# Substitutions in a minibinder against a UPF0033 domain-containing protein

The target was a UPF0033 domain-containing protein from a Euryarchaeota archaeon.

Target sequence: MAAPHSQVLDVLGTYCPVPVIETRRVIRGLSEPLELKLLTDDPETLHDIPALLERTGGKVLSVEDHEPGGWCLTLRLEPQKSA

Starting binder: DPDRERRAFINFKLDIAEELLDVQESGSPSREYRRSVYSRILELLTQARRSGPSARAYRRMRRAIEHIFGAQ

In silico complex, binder last:
């Protein structure tokens, strides 16, 4: 059993749909569940990420203010079924 | 129905992400395929502007998509 990987995806300074694209890219590459900290200052991300995770079987664990500006979303991401 | 429009806009963004990732994962796509993807992205950006983002948000979205596509 691998230790939980706590990765940070820093998309500060980007706009939609970049945060969603990069999060979906991480999901596409998974072979096991991942906890990801997503740093965003685009408010659209707060709505887009829950919808992305609904499609992909993950969930948002928390949303916190990020001190330099924006938000830190802690996400549980799930690998997709292999073809 | 404003809730349905918001969900449609969110789904639009998720669909863009899938298309862009499909292009990146398909290897060495042809120039005609890339041009077709650009045309579809421009349509999606136009639709996003009609859904309510400001002109500034639209320009930022377009620049971000162009950067991702050009970076391969």
């Amino acid at each position: 059993m691998a230790a939980p990987h706590s990765q940070v995806l820093d998309v500060l300074g980007t706009y939609c749909p970049v945060p969603v694209i990069e999060t979906r890219r991480v999901i596409r590459g998974l072979s096991e569940p991942l906890e990801l900290k997503l740093l965003t200052d685009d408010p659209e991300t707060l709505h887009d990420i829950p919808a992305l995770l609904e499609r992909t079987g993950g969930k948002v664990l928390s949303v916190e203010d990020h001190e330099p500006g924006g938000w830190c979303l802690t996400l549980r991401l799930e690998p997709q079924k292999s073809a | 129905d404003p809730d349905r429009e918001r969900r449609a806009f969110i789904n639009f963004k998720l669909d863009i992400a899938e298309e862009l990732l499909d292009v990146q994962e398909s290897g060495s796509p042809s120039r005609e395929y890339r041009r077709s993807v650009y045309s579809r992205i421009l349509e999606l950006l136009t639709q996003a502007r009609r859904s309510g983002p400001s002109a500034r948000a639209y320009r930022r979205m377009r620049r971000a998509i162009e950067h991702i596509f050009g970076a391969q």

All structures and binding effects described here were predicted by computation, and none was measured.

## Step 1: E25→D and A64→T

In the starting binder, E25 lay against the target's R28 and formed a salt bridge with it, while A64 touched the target's V18. With E25→D and A64→T, predicted binding rose, and this variant became the template, the best design so far and the basis for further substitutions.

D25 kept the salt bridge on a shorter side chain and T64 rested on the target's P17, although the binder's R60 lost its hydrogen bond to the target's Y15. A less flexible acid may be cheaper to hold in place, but either substitution could have supplied the gain.

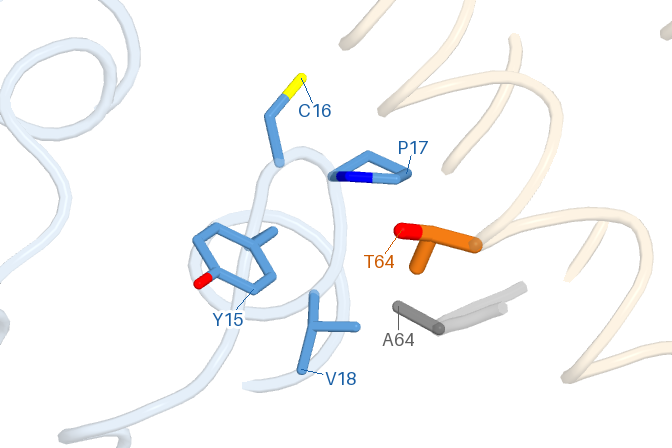
A64→T near the target's Y15, C16, P17 and V18, with the old side chain gray, the new one orange and target residues blue. Each close-up shows one of several predicted models, with close polar atoms joined by dashes; only those that persist from model to model count as bonds in the text.

## Step 2: I10→R and E18→W

The binder's I10 sat against the target's H47, and E18 formed salt bridges with the target's R24 and R28. I10→R with E18→W was predicted to bind far more loosely than the template, which was kept.

The variant could not be placed reliably on the target. Tryptophan removed a charge suited to the arginines, and arginine replaced a hydrophobic contact, so both were plausible causes.

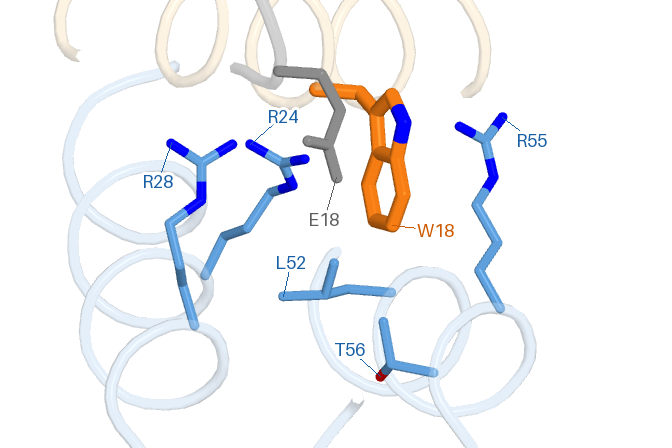
E18→W with the target's R24, R28, L52, R55 and T56.

## Step 3: L21→Q and T64→M

The binder's L21 nestled among the target's I21, R24, R25 and R28, and T64 touched its P17. Together, L21→Q and T64→M impaired predicted binding and were dropped.

Q21 hydrogen-bonded to the target's R24 and M64 reached its C16, but the binder's E18 and D25 both lost their salt bridges to R28. Leucine may fit better here because arginine side chains offer a nonpolar stem beneath the charged tip.

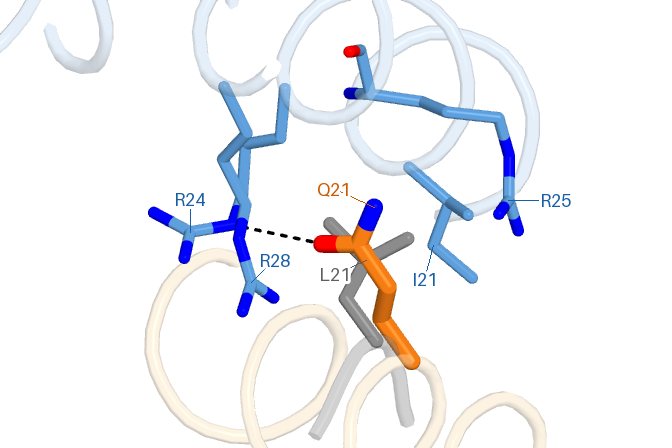
L21→Q among the target's I21, R24, R25 and R28.

## Step 4: D25→N and M61→A

The binder's D25 paired with the target's R28, and M61 covered the target's loop residues C16 and P17. After D25→N and M61→A, the modelled binder held on more loosely, so the template stood.

N25 only grazed R28, and A61 made no lasting contact. A lost charge and a loss of buried surface could each explain the decline.

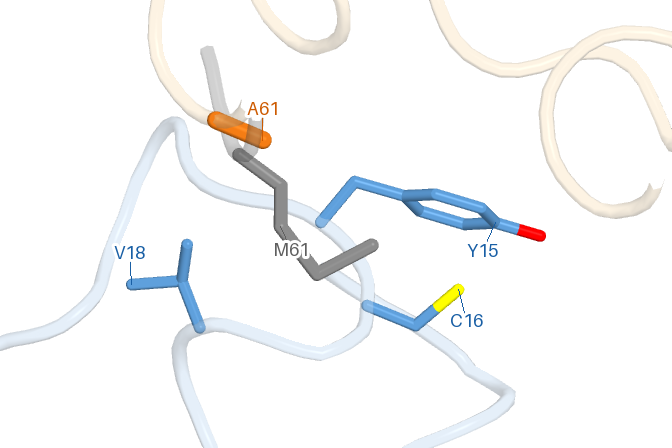
M61→A, with the old binder laid onto the new pose, near the target's Y15, C16 and V18.

## Step 5: L14→F and D25→F

The binder's L14 lay against the target's A51, L52 and R55, and D25 still paired with R28. Following L14→F and D25→F, the binder was expected to bind more weakly, and neither was retained.

F14 also reached the target's V20 and F25 leaned on R28, but the salt bridge at position 25 was gone, as was the one from the binder's D15 to R55. The added aromatic surface apparently did not repay the lost charge pairs.

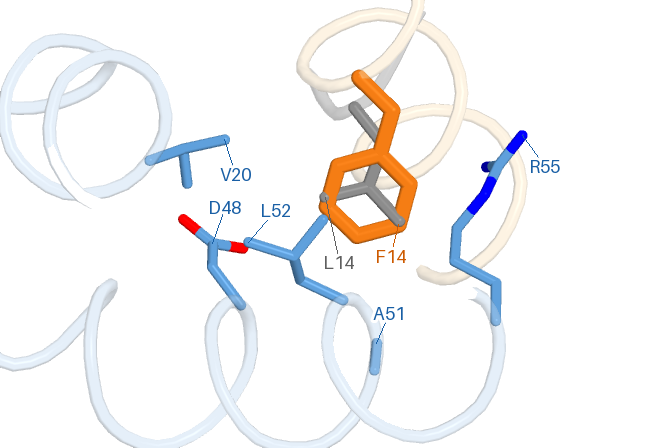
L14→F beside the target's V20, D48, A51, L52 and R55.

## Step 6: N11→S and D22→N

The binder's N11 hydrogen-bonded to the target's R55, and D22 formed a salt bridge with its R28. The prediction for N11→S with D22→N was a gain of affinity, and both entered the template.

S11 kept the bond to R55, N22 hydrogen-bonded to R28, and the binder's L14 now reached the target's V20. With E18 and D25 already nearby, R28 may not have needed an acid at binder position 22.

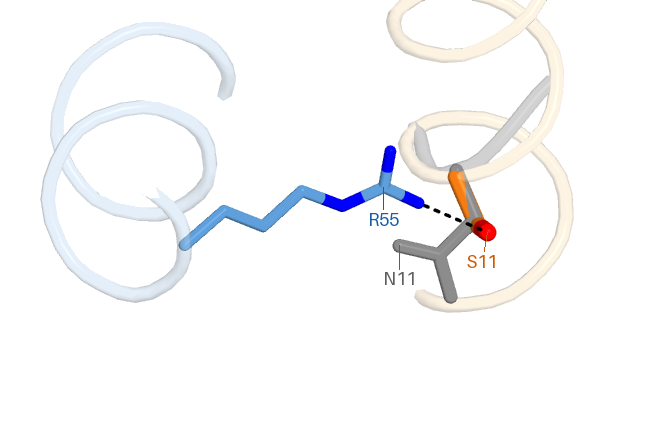
N11→S next to the target's R55.

## Step 7: E18→L and L21→A

The binder's E18 bridged the target's R24 and R28, while L21 packed between those arginines, I21 and R25. Given E18→L and L21→A, computed binding dropped sharply, and the template was unchanged.

L18 merely touched R24, and A21 reached only I21 and R24. New polar contacts from the binder's N22 and D25 to R24 did not compensate, probably because both charge pairing and packing had been stripped from the same patch.

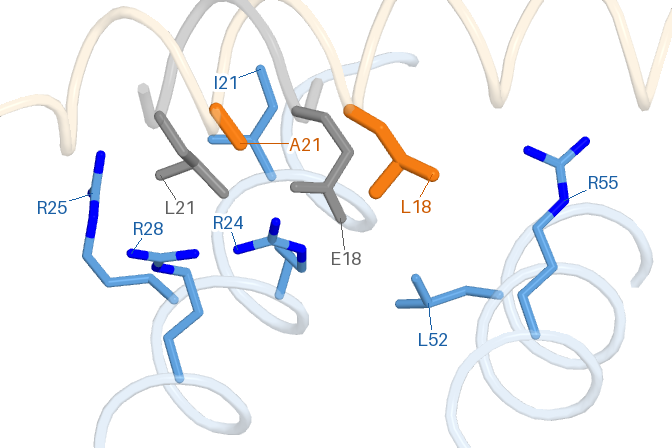
L21→A and E18→L with the target's I21, R24, R25, R28, L52 and R55.

## Step 8: Q24→V and R60→N

The binder's Q24 hydrogen-bonded to the target's R25, and R60 lay along its Y15. Q24→V with R60→N came out far looser than the template in the prediction and was set aside.

Valine cannot form a side-chain hydrogen bond, and V24 scarcely met R25. N60 still touched Y15, but the binder's M61 slipped off the target's C16. Both shorter side chains may have lacked the necessary reach.

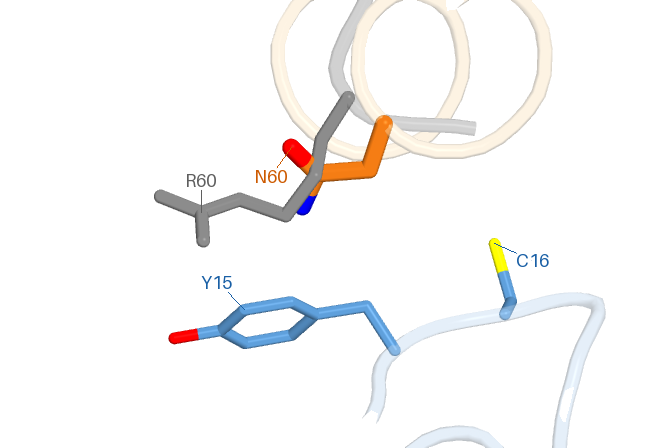
R60→N near the target's Y15 and C16.

## Step 9: M61→F and I65→T

In the template, the binder's M61 touched the target's C16 and I65 touched its P17. M61→F and I65→T improved predicted binding and were carried forward.

F61 covered both C16 and P17, T65 largely withdrew, and the binder's I68 settled against the target's P17 and I21. Aromatic rings pack well on proline, and the smaller threonine may have made room. This fits the decline seen with alanine at 61, though neither substitution was tried alone.

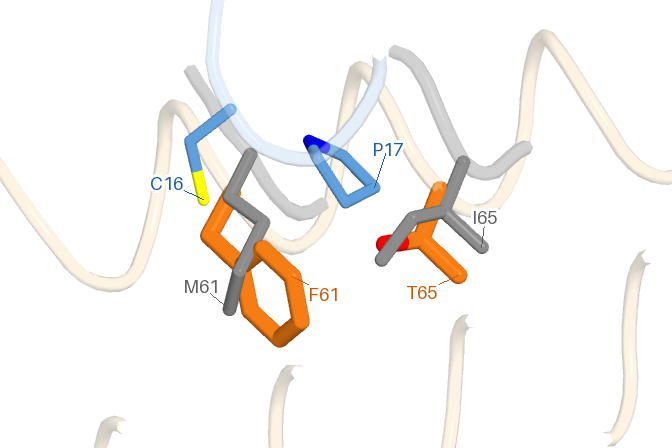
M61→F and I65→T beside the target's C16 and P17.

## Step 10: S11→R and L20→M

The binder's S11 hydrogen-bonded to the target's R55, and L20 rested on its I21. After S11→R and L20→M, the modelled grip was much looser, and both were discarded.

M20 preserved the I21 contact, whereas R11 made almost none with R55. Exchanging a hydrogen-bond acceptor for a like charge is the likelier explanation, although methionine may have contributed.

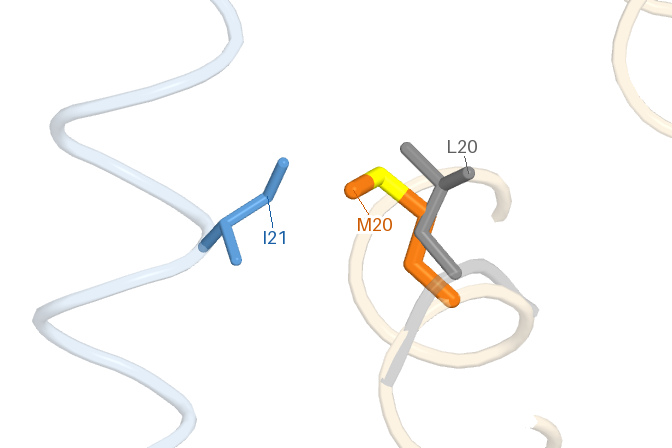
L20→M against the target's I21.

## Step 11: L14→F and T64→V

By now the binder's L14 contacted the target's V20, A51, L52 and R55, and T64 contacted its C16 and P17. Following L14→F and T64→V, predicted binding was far weaker, so the template remained.

No dependable binding pose emerged. Valine is close to threonine in size, and phenylalanine at 14 had accompanied a loss in step 5, which casts suspicion on the ring's bulk without proving it responsible.

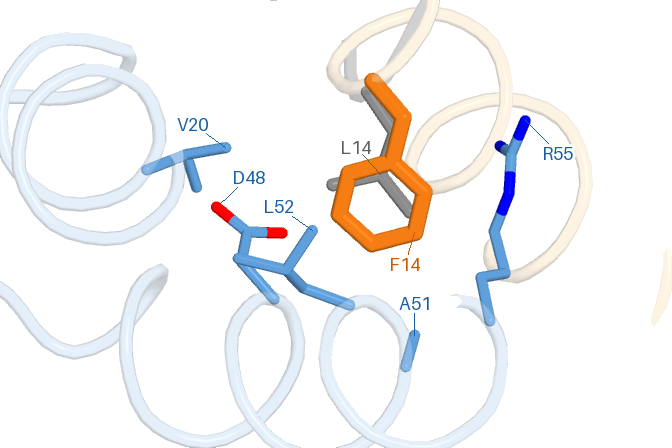
L14→F with the target's V20, D48, A51, L52 and R55.

## Step 12: L14→K and D15→E

The binder's L14 occupied that same largely nonpolar patch, and D15 formed a salt bridge with the target's R55. The computed result of L14→K with D15→E was a large loss of affinity, and neither was kept.

Again the binder's position was uncertain. Glutamate preserved the charge at 15, so lysine, bringing a positive charge among hydrophobic residues and beside R55, was the more probable cause.

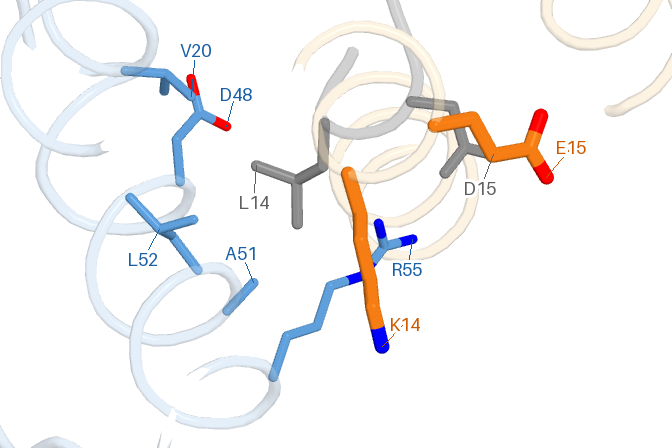
L14→K and D15→E, with the variant laid onto the earlier design's pose, near the target's V20, D48, A51, L52 and R55.

## Step 13: F9→W and G70→A

The binder's F9 only brushed the target's E44, and G70 had no consistent target contact. With F9→W and G70→A, predicted binding rose, and the variant became the template.

W9 and A70 were just as peripheral, so contacts did not explain the gain. Alanine favors a helix more than glycine does and may have steadied the binder's third helix.

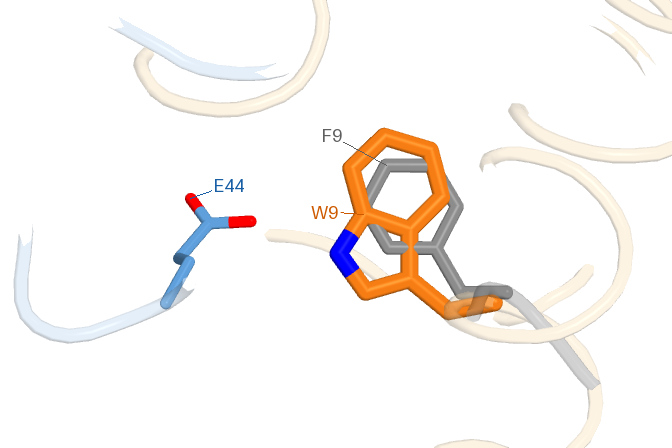
F9→W near the target's E44.

## Step 14: L14→V and Q24→R

The binder's L14 spanned the target's V20, A51, L52 and R55, and Q24 hydrogen-bonded to its R25. L14→V with Q24→R was predicted to be looser than the template and was not adopted.

V14 no longer reached V20 or A51. The binder's new R24 formed a salt bridge with the target's E22 but sat close to the target's positively charged R25. Thinner packing and repulsion may have outweighed the new pairing.

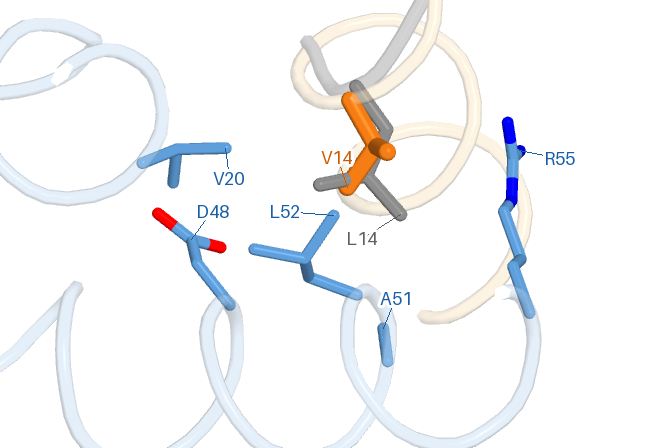
L14→V beside the target's V20, D48, A51, L52 and R55.

## Step 15: E5→M and I10→T

The binder's E5 made no sustained contact, while I10 packed against the target's H47. E5→M and I10→T greatly impaired modelled binding, leaving the template in place.

M5 stayed clear of the target, and T10 traded H47 for a hydrogen bond to D48. The binder's L14, R60 and F61 lost contact with the target's V20, Y15 and C16, respectively, suggesting that the binder had shifted.

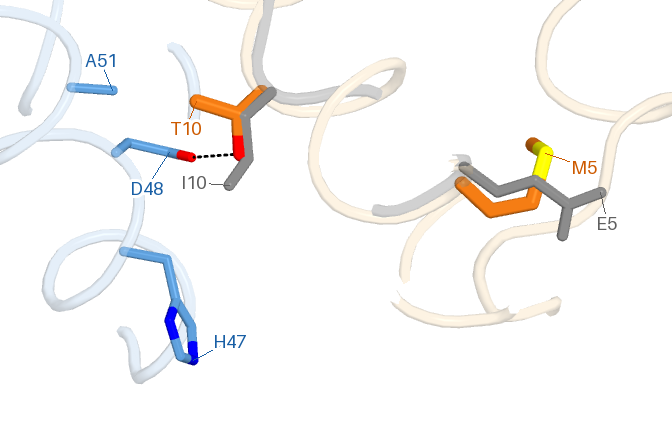
I10→T and E5→M, shown with the target's H47, D48 and A51.

## Step 16: I10→L and N22→F

The binder's I10 touched the target's H47, and N22 hydrogen-bonded to its R28. After I10→L and N22→F, the binder was expected to hold on far more loosely, and both were rejected.

L10 contacted the target's H47, D48 and A51, but F22 found no steady partner and the binder's L14 lost V20. The missing bond to R28 may have mattered, as may leucine's different shape.

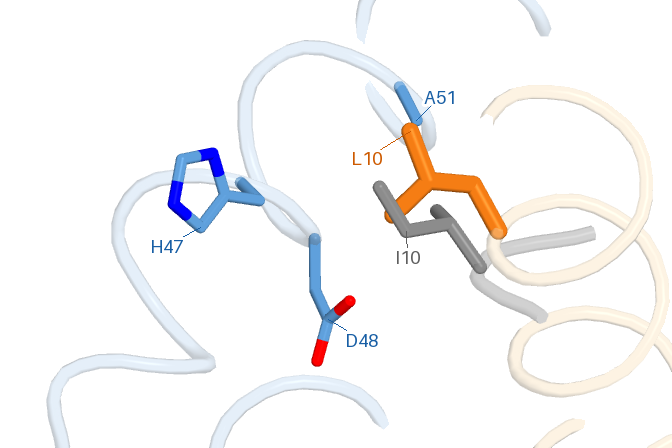
I10→L beside the target's H47, D48 and A51.

## The resulting design

The best design was the template from step 13, carrying F9→W, N11→S, D22→N, E25→D, M61→F, A64→T, I65→T and G70→A. It was predicted to bind far better than the starting binder, with a confidently modelled interface.

Final binder: DPDRERRAWISFKLDIAEELLNVQDSGSPSREYRRSVYSRILELLTQARRSGPSARAYRRFRRTTEHIFAAQ

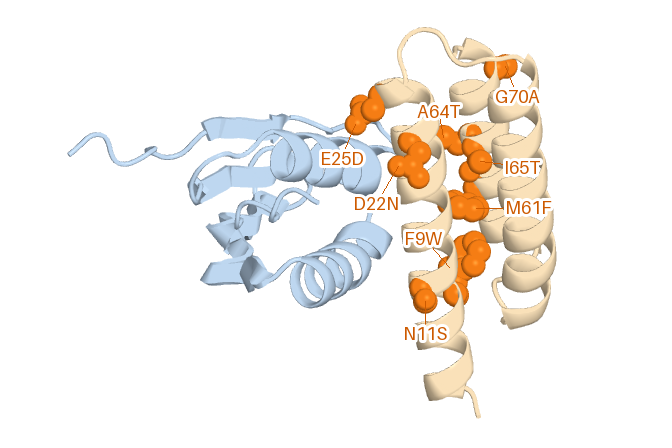
The final complex, with the target pale blue, the binder pale orange and side chains that differ from the start as orange spheres.

## What the predictions favor against this target

Because substitutions came in pairs, preferences at single positions remain inferences. The predictions favored acidic or neutral polar partners for the target's arginines: the binder's E18 for R24 and R28, D25 and N22 for R28, Q24 for R25, and S11 and D15 for R55. The binder's K13, never varied, paired with the target's E44 and D48.

Among these polar contacts, the models favored medium-sized aliphatic side chains: the binder's I10 on H47, L14 on V20, A51, L52 and R55, and L20 and L21 around the target's I21. The target's Y15–P17 loop was best covered by the binder's third helix, with a long R60, an aromatic F61, a small T64 and a hydrophobic I68.

The changes to avoid, on these predictions, were placing positive charge beside the target's arginines, removing the binder's acids at 18 or 25, shrinking its residue 61, and replacing its I10, L14 or L21, even when the replacement made new contacts.